# Designing a nanobody against ribosome-binding factor A

The binder covers a surface of ribosome-binding factor A from Bacillota that takes in an N-terminal helix, the exposed edge of a strand and a C-terminal helix. Nothing here has been tested at the bench: structures and binding outcomes alike come from computation.

Target sequence: MNIERVNSELQKRITDILRNDINDPRMDSLGIITIMEVQASSDLDNCKVYISVYGGEAKGNDAIKILQSMSNYIRKLLFERMKIRKVPFLTFHLDNTLDYVSKISSLIDETNKNKK

Starting nanobody (VHH): QVQLVESGGGSVQAGGSLRLSCAASGSLSSGSIMGWFRQAPGKEREGVAALSLATGRTYYANSVKGRFTVSLDNAKNTVYLQMNSLKPEDTALYYCAALQFLRGSRGRGIGKIYWGQGTQVTVSA

Computed backbone of the complex, before any changes:
Amino acid sequence: MNIERVNSELQKRITDILRNDINDPRMDSLGIITIMEVQASSDLDNCKVYISVYGGEAKGNDAIKILQSMSNYIRKLLFERMKIRKVPFLTFHLDNTLDYVSKISSLIDETNKNKK
Amino acid sequence: QVQLVESGGGSVQAGGSLRLSCAASGSLSSGSIMGWFRQAPGKEREGVAALSLATGRTYYANSVKGRFTVSLDNAKNTVYLQMNSLKPEDTALYYCAALQFLRGSRGRGIGKIYWGQGTQVTVSA
């Protein structure tokens, strides 16, 4: 099994699920969610999902708590949709790459605000 | 599906210049942002410069302001990073990135990031 291919597929599927398949209103507090990276372990027991959030009321670790509370539901959907023998348990982690470039985040906000 | 191919890295003496290129294949929405990140050995990846495809606005890290310029060639779907007055501390692996925004259910905003493979820049004293 090619772990890079699994990571790519997991990133794609988790993005789609966050985009369209979660009705929990707490998602509205997260603003724009970006999956920066996915790292599944070689045994597929665990998968680290690195997340950036911007423009929402929930910040930092509070945003991660919200996402983590949905991890079992997300994993259930991954199991139904992916054709792999094992779906890893998910842990969500902040990625501070976009925090270092807060001006990039501000540019995103200005661009999207004017399109409303 | 977007693929990013960087080029233009290399070795140069301090005070010199390099121009990095990032060619994007596939479709990026007009709300996308393209940018450059870099990572030196033993350090965290940091943002260098970015450009909005929608507005043409640019942003720079404080450490590179006045020395680096990001620009877009729409016809070639290519973003450039002109790096002038290079310093040894600019030595790093430089990554192109594209941040695409998607709308989901109930207007939910989702970012999707694409990374290039990276191009090495080495600045000798």

Residues are numbered sequentially along each chain, without an antibody numbering scheme. Every replacement is in the binder, and each mutant is built on and compared with the best design so far, initially the starting nanobody.

## L102->A, S105->D and K112->L

Problem: What happens when CDR3 takes L102->A, S105->D and K112->L together?

Solution: The mutant ranks worse. Binder S105 hydrogen-bonds with target R19 and N20, whereas aspartate only grazes them, and binder R103 also loses its backbone bond to R19. A102 still meets R19, and L112 gains contact with target Q11. The lost bonds may explain the result, though no replacement is isolated.

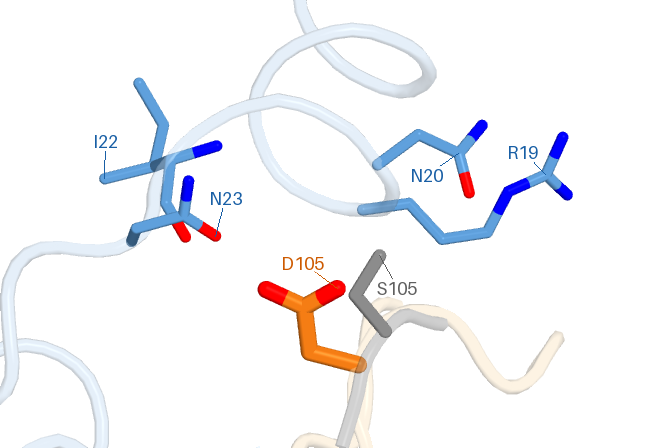
S105->D beside target R19, N20, I22 and N23, with the old side chain gray, the new one orange and target residues blue. Each close-up shows one of several predicted models, with close polar atoms joined by dashes; some don't hold up in repeat predictions, and the text doesn't count them.

## I113->M

Problem: Late in CDR3, I113->M exchanges a branched side chain for a longer, flexible one. Does it matter?

Solution: It brings a predicted gain and is carried forward. Isoleucine rests against target T34 and M36. Methionine keeps the M36 contact, while its backbone hydrogen-bonds to target Q11 and the I35 backbone. Binder G111 and W115 also gain bonds to the target strand, suggesting that an unbranched residue lets CDR3 settle along its edge.

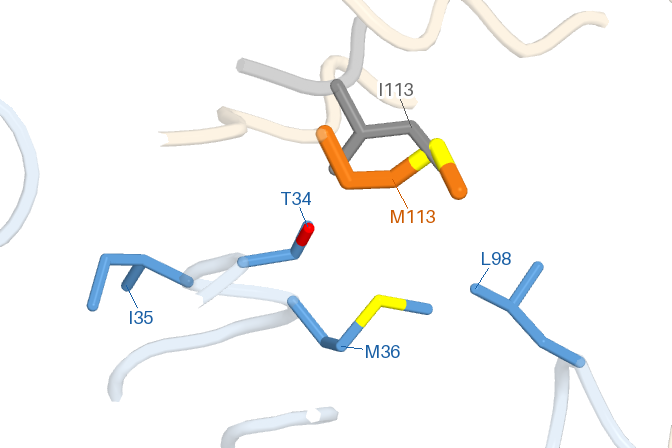
I113->M with target T34, I35, M36 and L98.

## R103->Y

Problem: How does CDR3 respond when R103->Y trades a positive charge for an aromatic ring?

Solution: The replacement is predicted to weaken binding. Tyrosine keeps arginine's contact with target K115 and adds a hydrogen bond to target N112, but the backbone bond to target R19 disappears. In this setting, the exchange apparently does not pay.

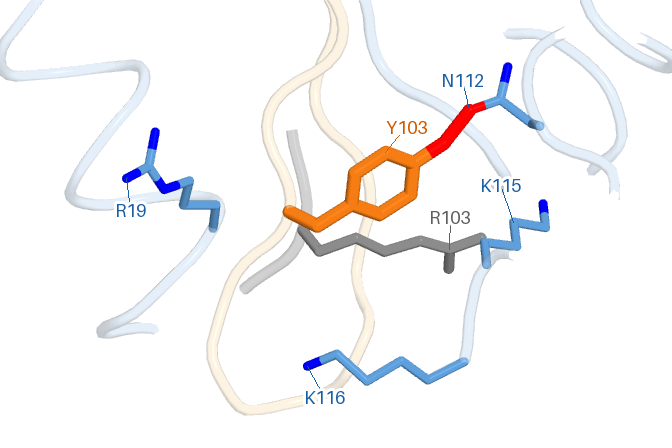
R103->Y with target R19, N112, K115 and K116.

## S52->Q

Problem: In CDR2, S52->Q lengthens a polar side chain. What follows?

Solution: A predicted loss follows. Glutamine preserves serine's hydrogen bond to target T111 and reaches target L107. However, binder framework residues F37 and W115 lose contact with target V101 and T97, respectively. Perhaps the extra bulk nudges the framework away.

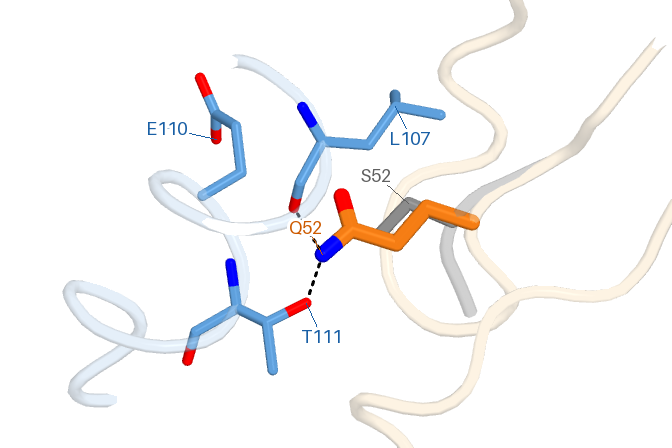
S52->Q with target L107, E110 and T111.

## S52->H, G107->T and R108->Y

Problem: Suppose S52->H in CDR2 accompanies G107->T and R108->Y in CDR3. How does the mutant compare?

Solution: It ranks worse. H52 keeps the bond to target T111, and T107 bonds to target D28 where glycine had no stable contact. Binder R108 hydrogen-bonds to the backbones of target L18 and I22; tyrosine lies against target L18, M27 and I33 but gives up the I22 bond. That is one possible cost, although the replacements cannot be separated.

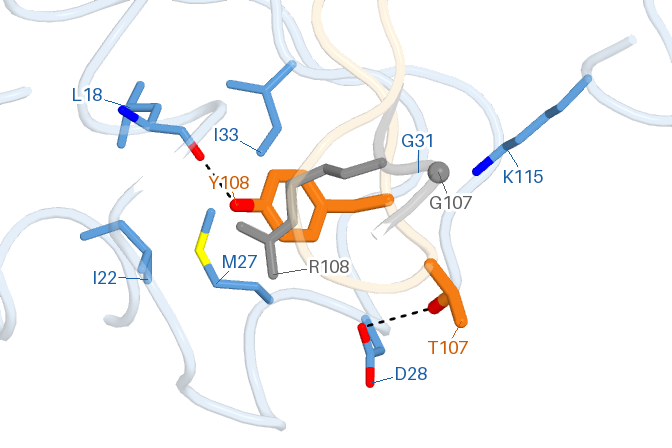
R108->Y and G107->T with target L18, I22, M27, D28 and I33.

## G104->Q

Problem: What does G104->Q do by adding a side chain in the middle of CDR3?

Solution: It causes a large predicted loss. Glycine only skims target R19 and N20. Glutamine presses against R19 and bonds to the target L18 backbone, while binder R108 loses its own bond there. The loop may need glycine's small size or its freedom to adopt unusual backbone angles.

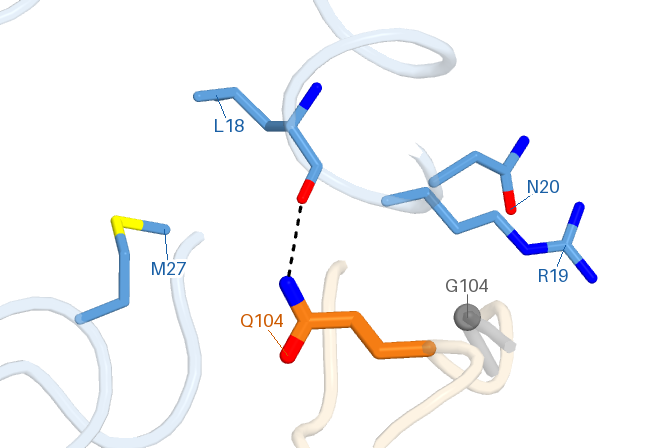
G104->Q with target L18, R19, N20 and M27.

## R103->Y, S105->I and R108->F

Problem: R103->Y, S105->I and R108->F make CDR3 more hydrophobic. What is the effect?

Solution: The mutant ranks far worse. Y103 bonds to target R19 and N112, and I105 trades a bond to target N20 for one to R19. F108 still touches target M27, but its ring cannot supply arginine's hydrogen bonds to the target L18 and I22 backbones. Framework contacts with target T97 and V101 also vanish, so the cost may be shared.

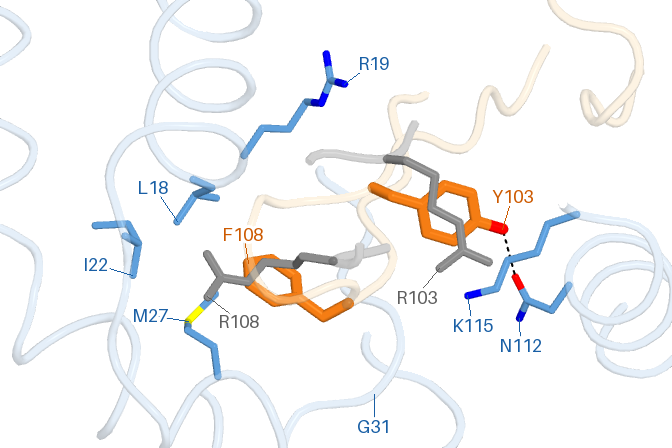
R108->F and R103->Y with target L18, R19, I22, M27, N112 and K115.

## M113->S

Problem: With M113->S, this CDR3 position becomes small and polar. How does it fare?

Solution: The replacement is predicted to weaken binding greatly. Serine retains the backbone bonds to target Q11 and I35, still touches target M36 and even bonds to its backbone. The contacts alone do not explain the loss; methionine probably fills nonpolar space that serine leaves empty.

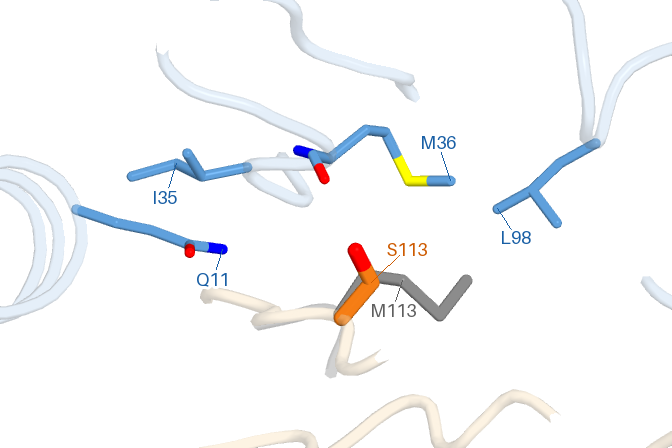
M113->S with target Q11, I35, M36 and L98.

## I33->Y, S52->R and G104->L

Problem: Consider a larger residue in each CDR: I33->Y, S52->R and G104->L. What results?

Solution: The predicted loss is large, and the binder shifts on the target. Binder I33 touches target L107, I108 and T111, but tyrosine keeps only I108. R52 loses serine's bond to T111, L104 hardly reaches target R19, and the salt bridge from binder R57 to target E110 breaks. Crowding is plausible, with no single replacement demonstrably responsible.

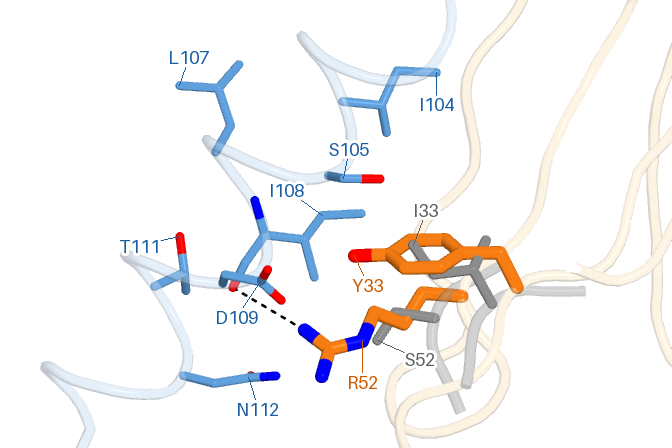
I33->Y and S52->R with target L107, I108, T111 and N112.

## G109->I

Problem: G109->I puts a branched hydrocarbon in place of a CDR3 glycine. What changes?

Solution: The mutant ranks better and becomes the best design so far. Glycine makes only glancing contact with target G31, I32 and I33, whereas isoleucine nestles against target I32 and N112. It probably fills a gap between strand and helix. Next door, binder R108 and I110 gain contact with target R19 and T15, respectively.

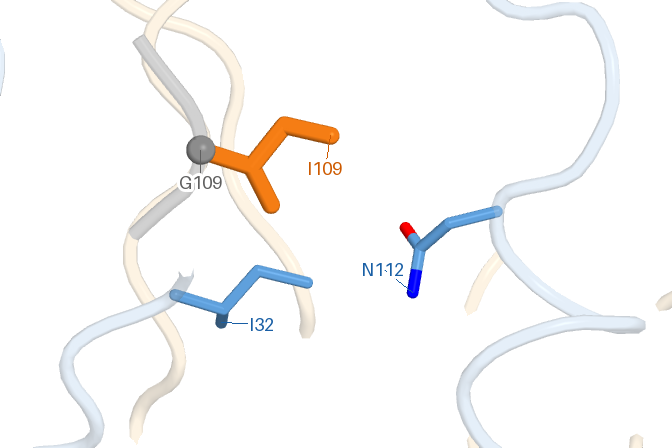
G109->I with target I32 and N112.

## G31->Y, S105->N and G111->S

Problem: What comes of combining G31->Y in CDR1 with S105->N and G111->S in CDR3?

Solution: The combination is predicted to weaken binding. Y31, like glycine, only brushes target T111, and N105 still bonds to target R19 and N20. S111 keeps the backbone pairing with target I33 and I35 and adds a bond to T34. These local contacts offer little explanation, but the framework loses its hold on target Y100 and V101.

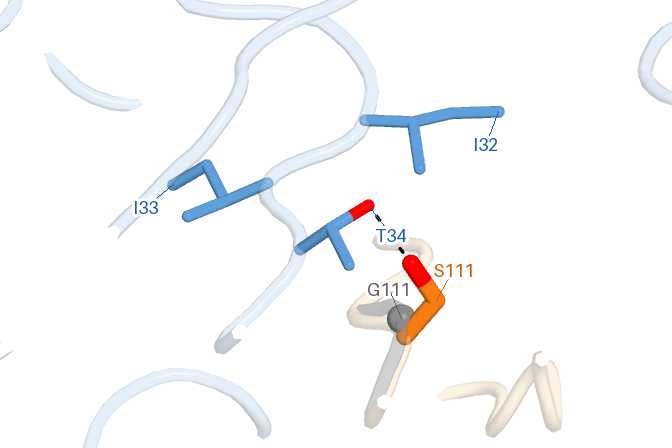
G111->S with target I32, I33 and T34.

## K112->Y

Problem: Does K112->Y, an aromatic ring for a lysine in CDR3, change the ranking?

Solution: The mutant ranks about the same and is not kept. Lysine touches target Q11, while tyrosine spreads across Q11, K12 and T15. Contacts with target Y100, V101 and T111 are lost elsewhere, possibly offsetting the wider coverage.

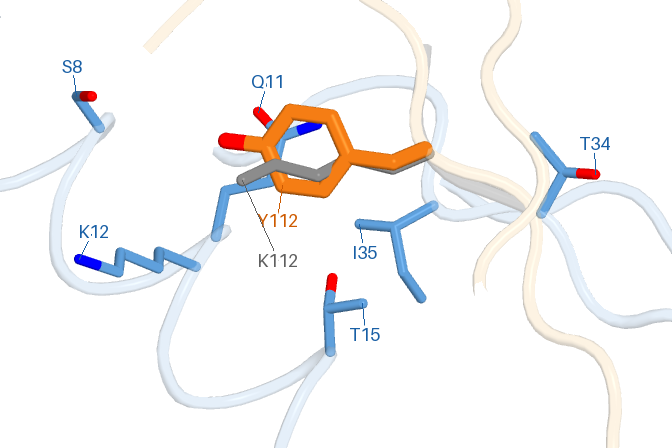
K112->Y with target Q11, K12 and T15.

## L102->F, R103->Y and K112->Y

Problem: How does CDR3 fare with the aromatic trio L102->F, R103->Y and K112->Y?

Solution: The trio is predicted to strengthen binding, and all three are carried forward. F102 extends leucine's contact with target R19 to T15, and Y112 covers target Q11, K12 and T15. Y103 bonds to target N112 while retaining the backbone bond to R19.

Separately, R103->Y ranked worse on an earlier design and K112->Y made little difference. Phenylalanine may therefore matter, or the rings may cooperate, but L102->F is never tested alone.

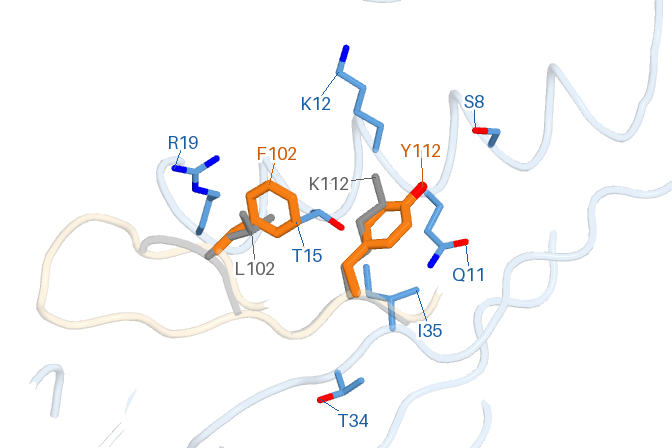
K112->Y and L102->F with target Q11, K12, T15 and R19.

## I109->F

Problem: What happens when I109->F enlarges this hydrophobic CDR3 residue?

Solution: The result is a predicted loss. Phenylalanine still meets target I32 and N112 and reaches T111, but loses the contact with target K115 and the backbone bond to target I33. Binder F101 and Y103 also stop nestling against N112. The space seems to suit isoleucine, with glycine too small and phenylalanine too bulky.

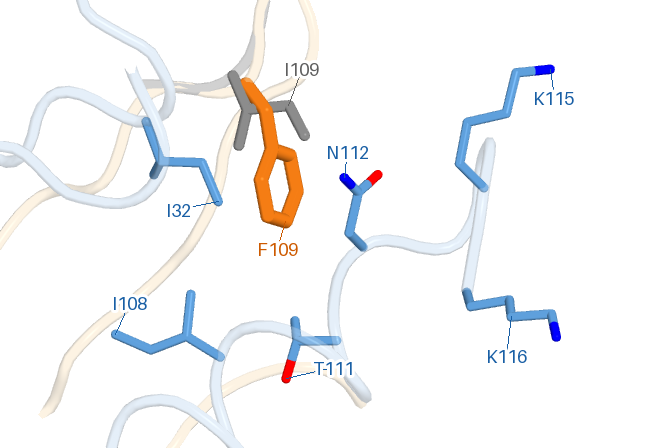
I109->F with target I32, T111, N112 and K115.

## S52->T, R108->H and I110->L

Problem: How do the fairly conservative S52->T in CDR2 and R108->H and I110->L in CDR3 perform?

Solution: Together they rank worse. T52 sits closer to target L107 than serine does, but H108 loses the bond to target I22 and the contact with M27. L110 keeps target L18 and R19 while letting go of T15 and I33. Arginine's reach and isoleucine's branching may both matter, though neither is isolated.

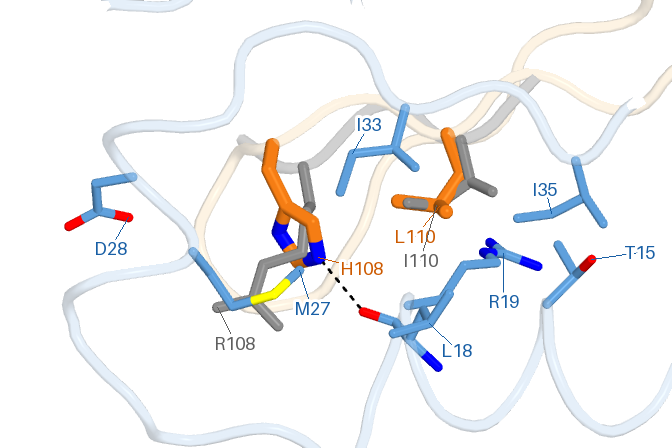
I110->L and R108->H with target T15, L18, R19, M27 and I33.

## Y112->F

Problem: Y112->F removes a hydroxyl group from CDR3. Does that make a difference?

Solution: Predicted binding is essentially unchanged, and tyrosine stays. Phenylalanine still lies on target Q11 and T15 but no longer meets K12, suggesting that the hydroxyl contributes little.

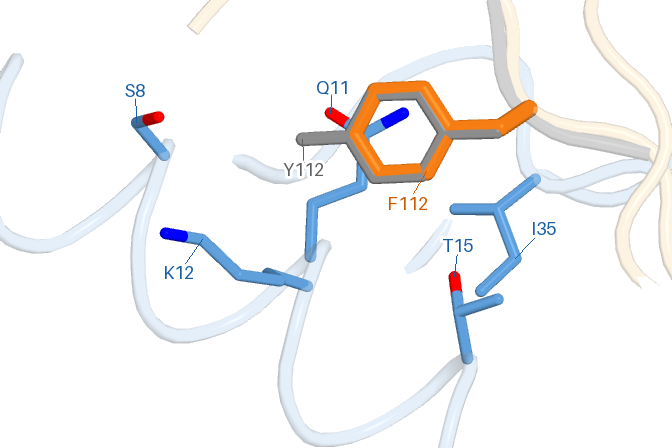
Y112->F with target Q11, K12 and T15.

## What this target wants from a binder

The best design overall carries L102->F, R103->Y, G109->I, K112->Y and I113->M. It ranks far better than the starting nanobody, and its interface is predicted with confidence.

Final sequence: QVQLVESGGGSVQAGGSLRLSCAASGSLSSGSIMGWFRQAPGKEREGVAALSLATGRTYYANSVKGRFTVSLDNAKNTVYLQMNSLKPEDTALYYCAALQFFYGSRGRIIGYMYWGQGTQVTVSA

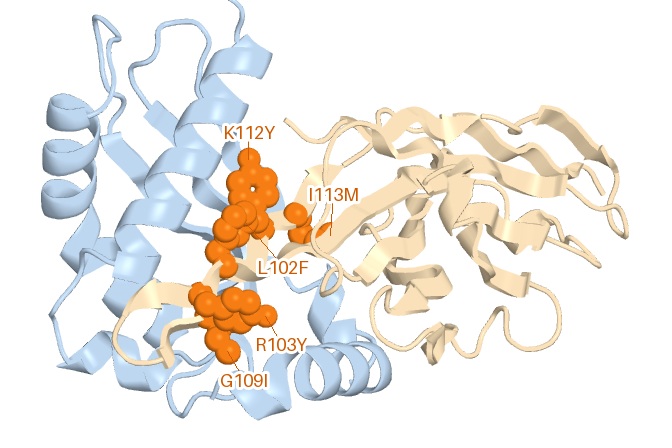
The final complex, with the target pale blue, the binder pale orange and side chains that differ from the start as orange spheres.

The predictions favor a CDR3 that pairs its backbone with the target strand at I33 and I35, through binder positions 109, 111 and 113. Isoleucine suits 109, against target I32, and methionine suits 113, against target M36. Aromatics at binder 102, 103 and 112 are favored as a set, covering both helices, with tyrosine or phenylalanine serving at 112.

They also favor keeping binder R108 for the target L18 and I22 backbones, S105 for target R19 and N20, and I110 for the adjacent helix, although these are varied only in combinations. Binder I33 and F101 cover target I108, while binder R57 pairs with target E110.

The changes to avoid, on these predictions, are enlarging binder G104 or S52, placing a bulky ring at 109 and shrinking 113 to a small polar residue. A new contact is no guarantee of a predicted gain, especially when it displaces an existing one.